Side-chain swaps in a minibinder against a Curvibacter protein

The target is a carboxypeptidase regulatory-like domain-containing protein from Curvibacter, and the sequence shown may be one domain of it.

Target sequence: MWGVLWLAGCGGLSLANASDLPAVRQQGGIEYLSGGIGLEESTAIDTESRKWPLTLLFSAKRWQRSVYTADAKVSLRDGHGKLLLQMQADGPFLLLRLAPGTYAVEATLNGKPLQQRIVLKKGEPARVVFVWPEAPTDEPAQD

Starting minibinder: GYRVEREREGSIAALVFEDLETGEEVAYAVTEEEAKKLIKKFLKKQLGKNFKLTEVSKSDNLEIYDAKKLSN

Modelled complex:
């Protein structure tokens, strides 16, 4: 019986404080926060995400359900293709403080890239979910 | 404490952590190379730096452990 049941047990109403959050880091003038390993940390980040203009959530389909991933490699580019940030996620969440504008995000898990184009507008927090359609395997794909 | 299940499927591991006191579960899909690191990271955050893993069962593609916080 495998599955993701953690959301029901944690509740989105828990008060999360700053001491439960991973450190905010900076690369090239862009603040970001990544994490979500552990029940208290994931709750704290989910609550904090409402204050950030962009939240990325990384998941994979397993057992006909979406489960968190923890080690996606992320590349963020602006609307002109300039690389702004490159990092490996420290859990299923990545919060990004970005100005309004157009961005391209590439997230790679086990060599499988996914890409999404994101438009951020002032005062409109965005949440973007990456879903790898099946857990990556080393077996050859055959069609 | 926790029950940890690690299921391998090629180069990917599915990890399930069950809190044995509350029954709450959380699951992660990670590369096999990162599975041991994530298990340690999760358990350290939930149980502190002093914990013991005990193998409950092991088959070709599934390992199950119990994790207990050690008393100081």
């Amino acid at each position: 019986m495998w599955g993701v049941l953690w959301l029901a047990g944690c509740g989105g109403l828990s008060l999360a404080n700053a001491s439960d959050l991973p450190a905010v880091r900076q690369q090239g003038g862009i603040e970001y926060l990544s994490g979500g390993i552990g029940l208290e940390e994931s709750t704290a980040i989910d609550t904090e995400s409402r204050k950030w203009p962009l939240t990325l959530l990384f998941s994979a389909k397993r057992w006909q359900r979406s489960v968190y991933t923890a080690d996606a490699k992320v590349s963020l580019r602006d609307g002109h293709g300039k690389l702004l940030l490159q990092m490996q996620a420290d859990g299923p969440f990545l919060l990004l403080r970005l100005a309004p504008g157009t961005y391209a995000v590439e997230a790679t898990l086990n060599g499988k890239p996914l890409q999404q184009r994101i438009v951020l507008k002032k005062g409109e927090p965005a949440r973007v979910v990456f879903v790898w359609p099946e857990a990556p395997t080393d077996e050859p794909a055959q069609d | 404490g926790y029950r940890v299940e690690r299921e391998r499927e090629g180069s990917i591991a599915a990890l399930v952590f069950e809190d044995l006191e509350t029954g709450e579960e959380v699951a992660y899909a990670v590369t096999e190379e990162e599975a041991k690191k994530l298990i340690k990271k999760f358990l350290k955050k939930q149980l502190g730096k002093n914990f013991k893993l005990t193998e409950v069962s092991k088959s070709d593609n599934l390992e199950i452990y119990d994790a207990k916080k050690l008393s100081n």

All structures and outcomes were computed rather than measured, with each effect coming from a comparison of modelled interfaces.

Trial 1 made the swap p.Ala27Lys in the binder's third strand, and predicted affinity was lower than for the starting design. Ala27 had rested against the target's Val67, whereas the lysine variant could not be placed reliably on the target. A long, charged side chain probably suited that nonpolar spot poorly. The starting design remained the current lead.

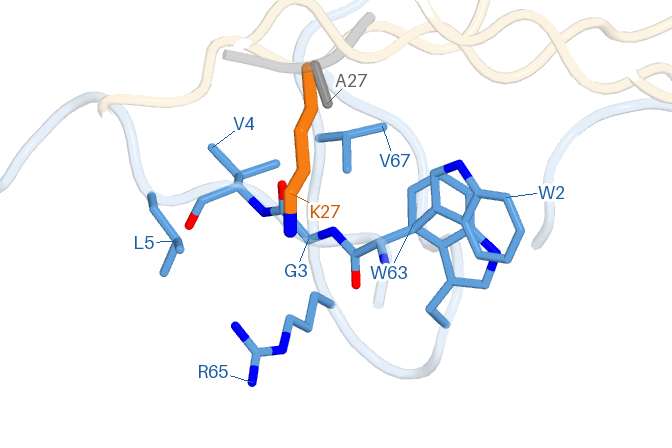
p.Ala27Lys laid onto the earlier design's pose near target Trp63, Arg65 and Val67, with the old side chain gray, the new one orange and target residues blue. These views use one predicted model apiece and draw its polar contacts as dashes; a bond that most other predictions lack is treated as absent in the text.

Trial 2 introduced p.Val16Phe in the second strand, which was predicted to be deleterious. Val16 had touched the target's Trp63, but with phenylalanine the model found no dependable binding arrangement. Aromatic rings can stack well, yet this one may have been too bulky and rigid for the space. The swap was dropped.

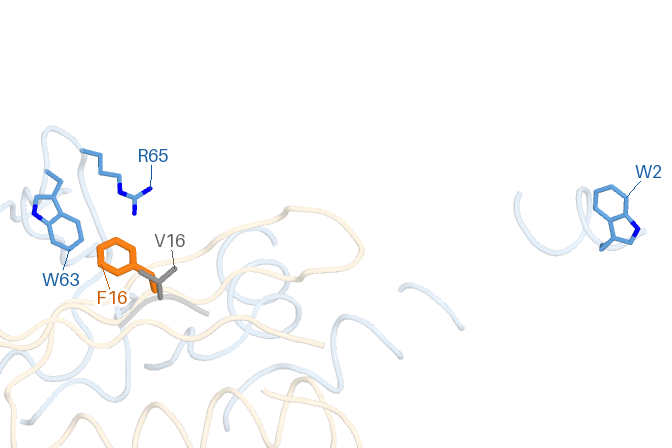
p.Val16Phe with target Trp2, Trp63 and Arg65.

In trial 3, p.Lys45Leu in the binder's helix sent computed binding down. Lys45 had formed a salt bridge, a pairing of opposite charges, with the target's Glu41. The variant's position on the target was uncertain, plausibly because leucine offered that acid neither a charge nor a hydrogen bond. Lysine was kept.

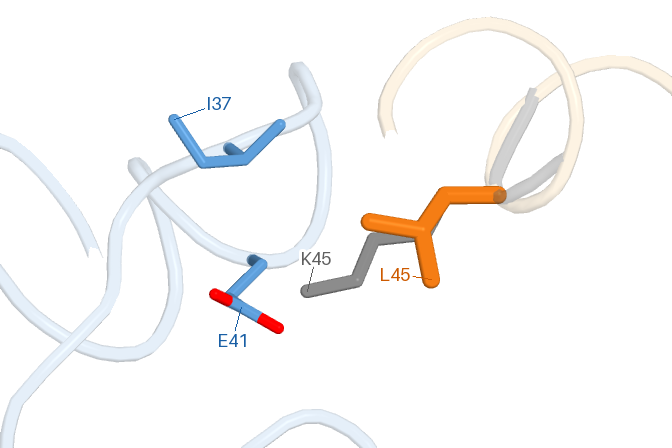
p.Lys45Leu laid onto the earlier design's pose, with target Ile37 and Glu41.

Trial 4 tested p.Ile12Met in the second strand, and predicted affinity was higher. Ile12 had contacted only the target's Asn110, while Met12 also reached its Arg62 and Leu109. Elsewhere, binder Leu38 gained contact with target Ala70. Methionine is longer and more flexible than isoleucine, which probably let it spread across more of the surface. This variant became the current lead.

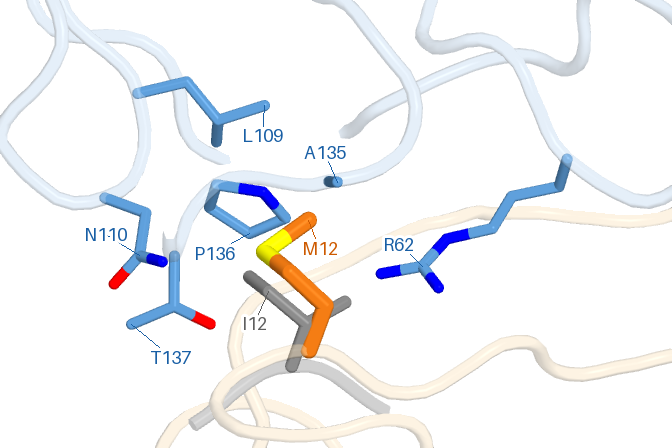
p.Ile12Met with target Arg62, Leu109 and Asn110.

Trial 5 brought p.Ala29Leu into the third strand and was predicted to be neutral. Like alanine, leucine formed a backbone hydrogen bond with the backbone of target Tyr68, and its side chain added contact with target Arg62. However, binder Glu9 stopped lying against that arginine, and binder Leu38 lost target Ala70. The gain and losses may have cancelled, and the current lead stood.

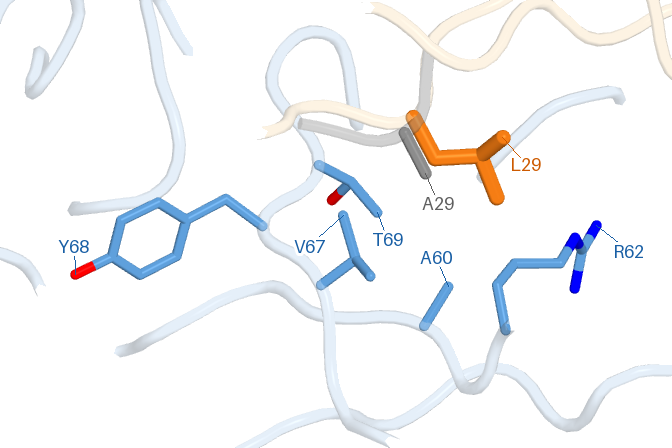
p.Ala29Leu with target Arg62, Val67, Tyr68 and Thr69.

Trial 6 combined p.Glu7Arg in the first strand with p.Leu38Tyr and p.Phe42His in the helix, and the variant was far less likely to bind, by the model. In the current lead, Glu7 had only grazed target Trp63, Leu38 had lain against target Ile37 and Ala70, and Phe42 had covered target Ile37 and Gly38. No trustworthy complex emerged afterward. More polar rings may have disturbed the hydrophobic cover over Ile37, or the new arginine may have been repelled by the target's Arg62. No single swap could be blamed, and all were discarded.

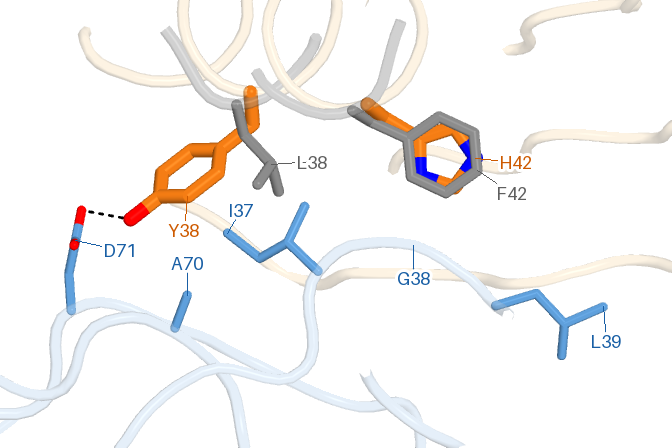
p.Leu38Tyr and p.Phe42His with target Ile37, Gly38 and Ala70.

With p.Ala14Leu in the second strand, trial 7 was computed to be strongly unfavorable. Ala14 had sat against the target's Trp63, and the leucine variant had no well-defined placement. The larger side chain perhaps did not fit among its neighbors as they then stood. The current lead was unchanged.

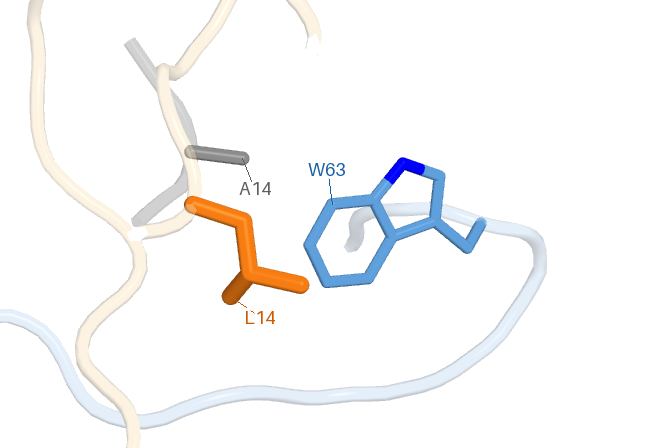
p.Ala14Leu laid onto the earlier design's pose, with target Trp63.

Trial 8 made p.Ala14Leu, p.Val16Leu and p.Ala29Leu together, and computed binding went up. Leu14 retained alanine's contact with target Trp63 and extended to target Val67. Leu16 gave up valine's contact with Trp63 and had no consistent target partner, while Leu29 preserved the backbone bond to target Tyr68. Binder Ala27 gained its own backbone bond to Tyr68, binder Val26 settled against that tyrosine, and binder Gln46 came to rest on target Leu39. Binder Thr31 and Leu38 lost their contacts with target Asn110 and Ala70, respectively.

On its own, Leu14 had been very damaging in the model and Leu29 neutral, so the effects seemed to depend on one another. Changing position 16 may have made room for Leu14 beside the target's Trp63, but that pair was never tested separately. All three leucines were carried into the current lead.

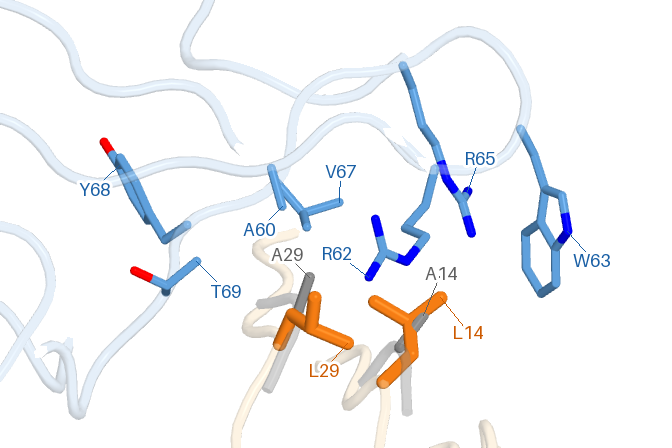
p.Ala29Leu and p.Ala14Leu with target Arg62, Trp63, Val67 and Tyr68.

Trial 9 made p.Thr31Ser in the third strand, which was predicted to be beneficial. Serine, like threonine, hydrogen-bonded to the target's Asp71 through both backbone and side chain. The difference appeared nearby, where binder Leu29 gained a backbone bond with target Ala70. Removing threonine's methyl group while keeping its hydroxyl probably let the two backbones pair more closely. Ser31 joined the current lead.

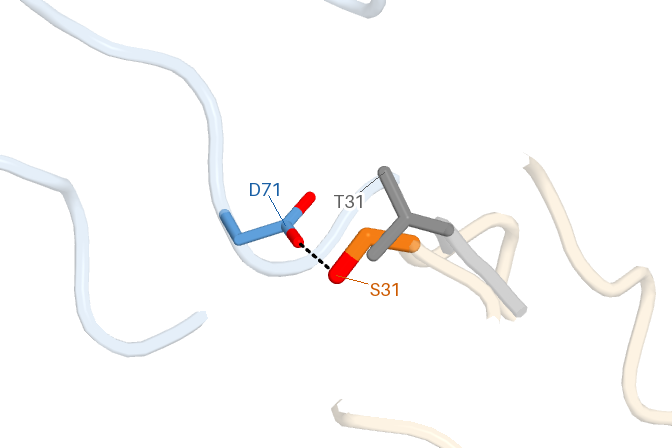
p.Thr31Ser with target Asp71.

In trial 10, p.Phe42Leu in the helix lowered predicted affinity. Leucine still touched the target's Ile37 and Gly38, as phenylalanine had. Yet binder Val26 lost target Leu39, binder Val30 lost target Asp71, and binder Gln46 no longer hydrogen-bonded to the backbone of target Leu39. The broad, nonpolar ring may have set how the binder sat on this loop, so that a smaller group loosened contacts farther away. Phenylalanine stayed.

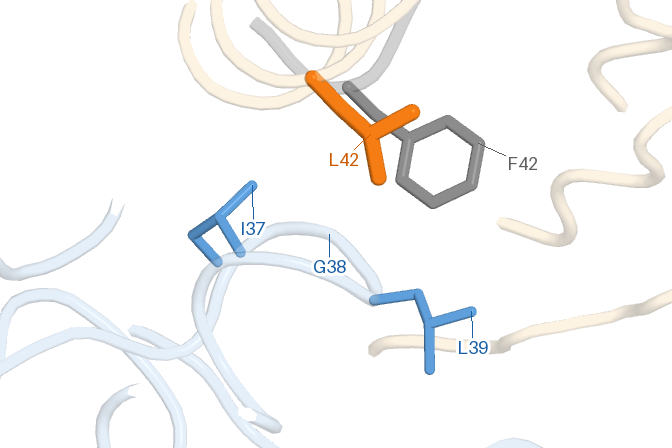
p.Phe42Leu with target Ile37, Gly38 and Leu39.

Trial 11 grouped p.Lys40Glu in the helix, p.Lys49Gly in a loop and p.Glu55Leu in the fourth strand, and computed binding was essentially unchanged. None of these positions engaged the target consistently, before or after. That probably explains why such sharp changes in charge and size mattered so little. They were not retained.

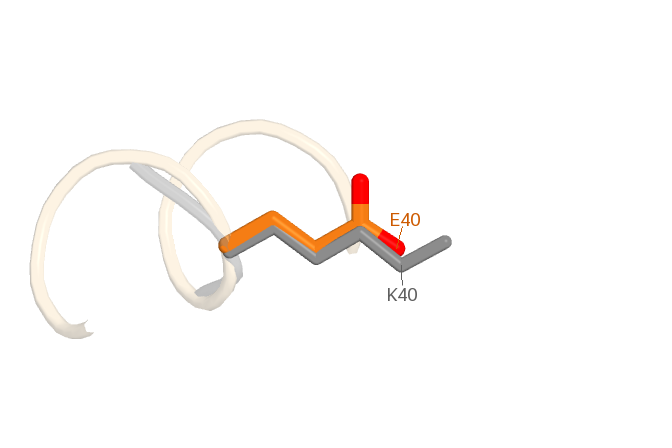
p.Lys40Glu, with no target residue near enough to be drawn.

Trial 12 joined p.Ala13Ser in the second strand with p.Glu34Gln and p.Lys40Glu in the helix, a set predicted to be neutral. Positions 13 and 40 had no lasting target contact in either form, and Gln34 merely brushed target Asp71, as Glu34 had. The set seemed too peripheral to matter, and the current lead was kept.

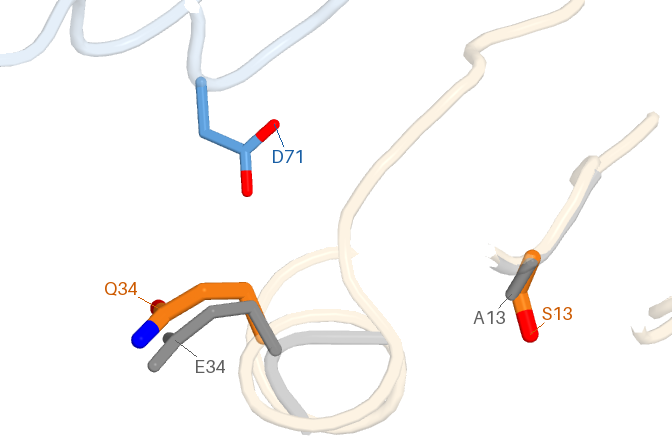
p.Glu34Gln and p.Ala13Ser with target Asp71.

Trial 13 placed p.Leu29Pro in the third strand, and predicted affinity was much lower. Leu29 had made backbone hydrogen bonds with the target's Tyr68 and Ala70, and with proline the model could not settle on a complex. Proline lacks the backbone amide hydrogen and tends to distort strands, so it probably broke a pairing that both alanine and leucine could support. It was rejected.

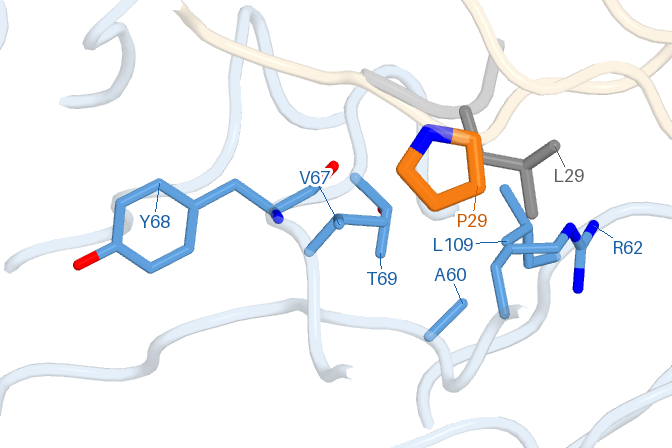
p.Leu29Pro with target Val67, Tyr68 and Thr69.

Trial 14 tested p.Glu34Gln alone, and predicted affinity stayed about level. Both side chains only skimmed the target's Asp71. Removing a negative charge near an aspartate can relieve repulsion, but here the two were perhaps too loosely associated for that to count. Glutamate remained.

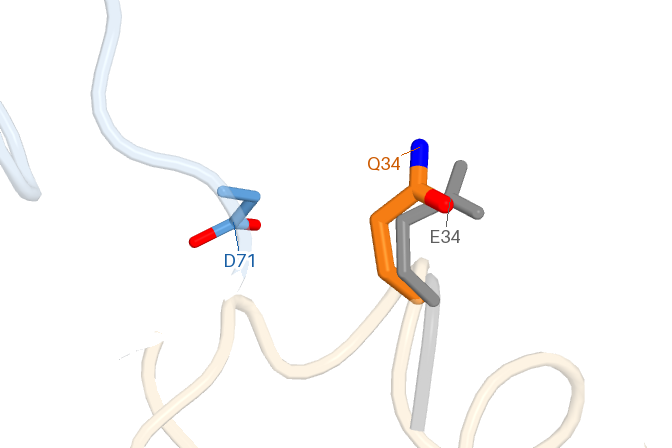
p.Glu34Gln with target Asp71.

In trial 15, p.Ala13Ser by itself was predicted to be neutral. Neither residue had a regular target partner. Side chains alternate sides along a strand, so position 13 probably faced away from the surface used by binder Met12 and Leu14. The current lead kept alanine.

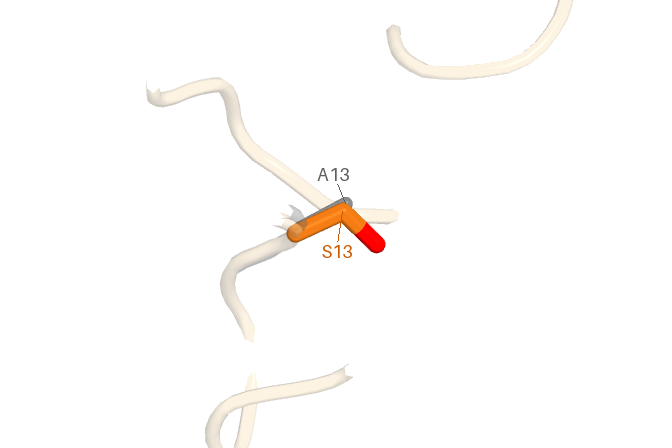
p.Ala13Ser, with no target residue near enough to be drawn.

Trial 16 introduced p.Ser31Ile and was computed to be unfavorable. Isoleucine kept the backbone bond to target Asp71 but replaced serine's side-chain hydrogen bond with simple contact. Binder Leu29 now touched target Arg62 but lost its backbone bond to target Ala70, and binder Val30 came away from target Ala70 and Asp71. Together with the threonine result, this suggested that the position suited a hydroxyl with as little bulk as possible. Serine was kept.

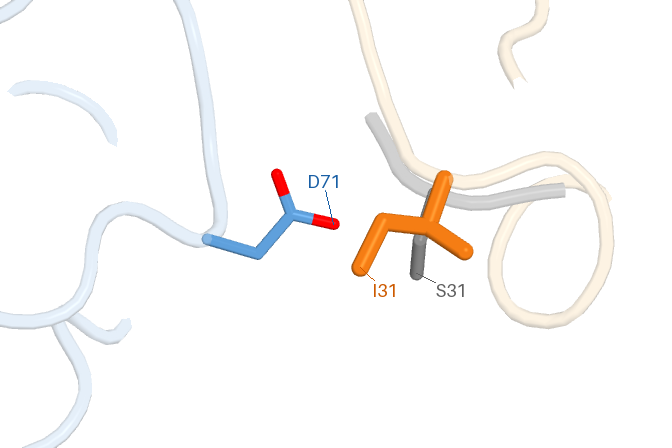
p.Ser31Ile with target Asp71.

The best design overall came from trial 9 and carried p.Ile12Met, p.Ala14Leu, p.Val16Leu, p.Ala29Leu and p.Thr31Ser. Its predicted affinity was far higher than that of the starting design, and its interface was modelled with confidence.

Final minibinder: GYRVEREREGSMALLLFEDLETGEEVAYLVSEEEAKKLIKKFLKKQLGKNFKLTEVSKSDNLEIYDAKKLSN

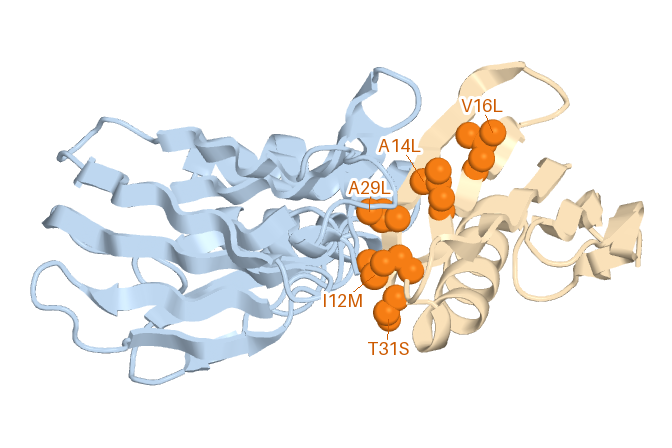
The final complex, with the target pale blue, the binder pale orange and the side chains that differ from the start as orange spheres.

The predictions favored a binder whose third strand paired, through the backbones of positions 27 and 29, with the target's Tyr68 and Ala70. That strand did best with a small nonpolar residue at 27 against target Val67 and a small hydroxyl at 31 for target Asp71. Its Val26, Tyr28 and Val30 were never varied but also lined the interface, with Tyr28 lying against target Ile37, Tyr68 and Pro92 and hydrogen-bonding to the backbone of target Gly36 and Gly38.

On the second strand, the model favored flexible methionine at 12 against target Leu109 and Asn110. It favored leucine at 14 against target Trp63 and Val67 only in the company of leucines at 16 and 29. The helix did best with hydrophobic Leu38 and aromatic Phe42 over target Ile37, and positively charged Lys45 opposite target Glu41. Binder Glu9 and Glu25, both untested, supplied salt bridges to target Arg62 and Arg65.

The predictions argued against lysine at binder position 27, proline at 29, a bulky nonpolar group at 31, phenylalanine at 16, leucine at 42 or 45, and enlarging position 14 alone. The swaps tried at 13, 34, 40, 49 and 55, which had little or no contact with the target, offered no computed gain.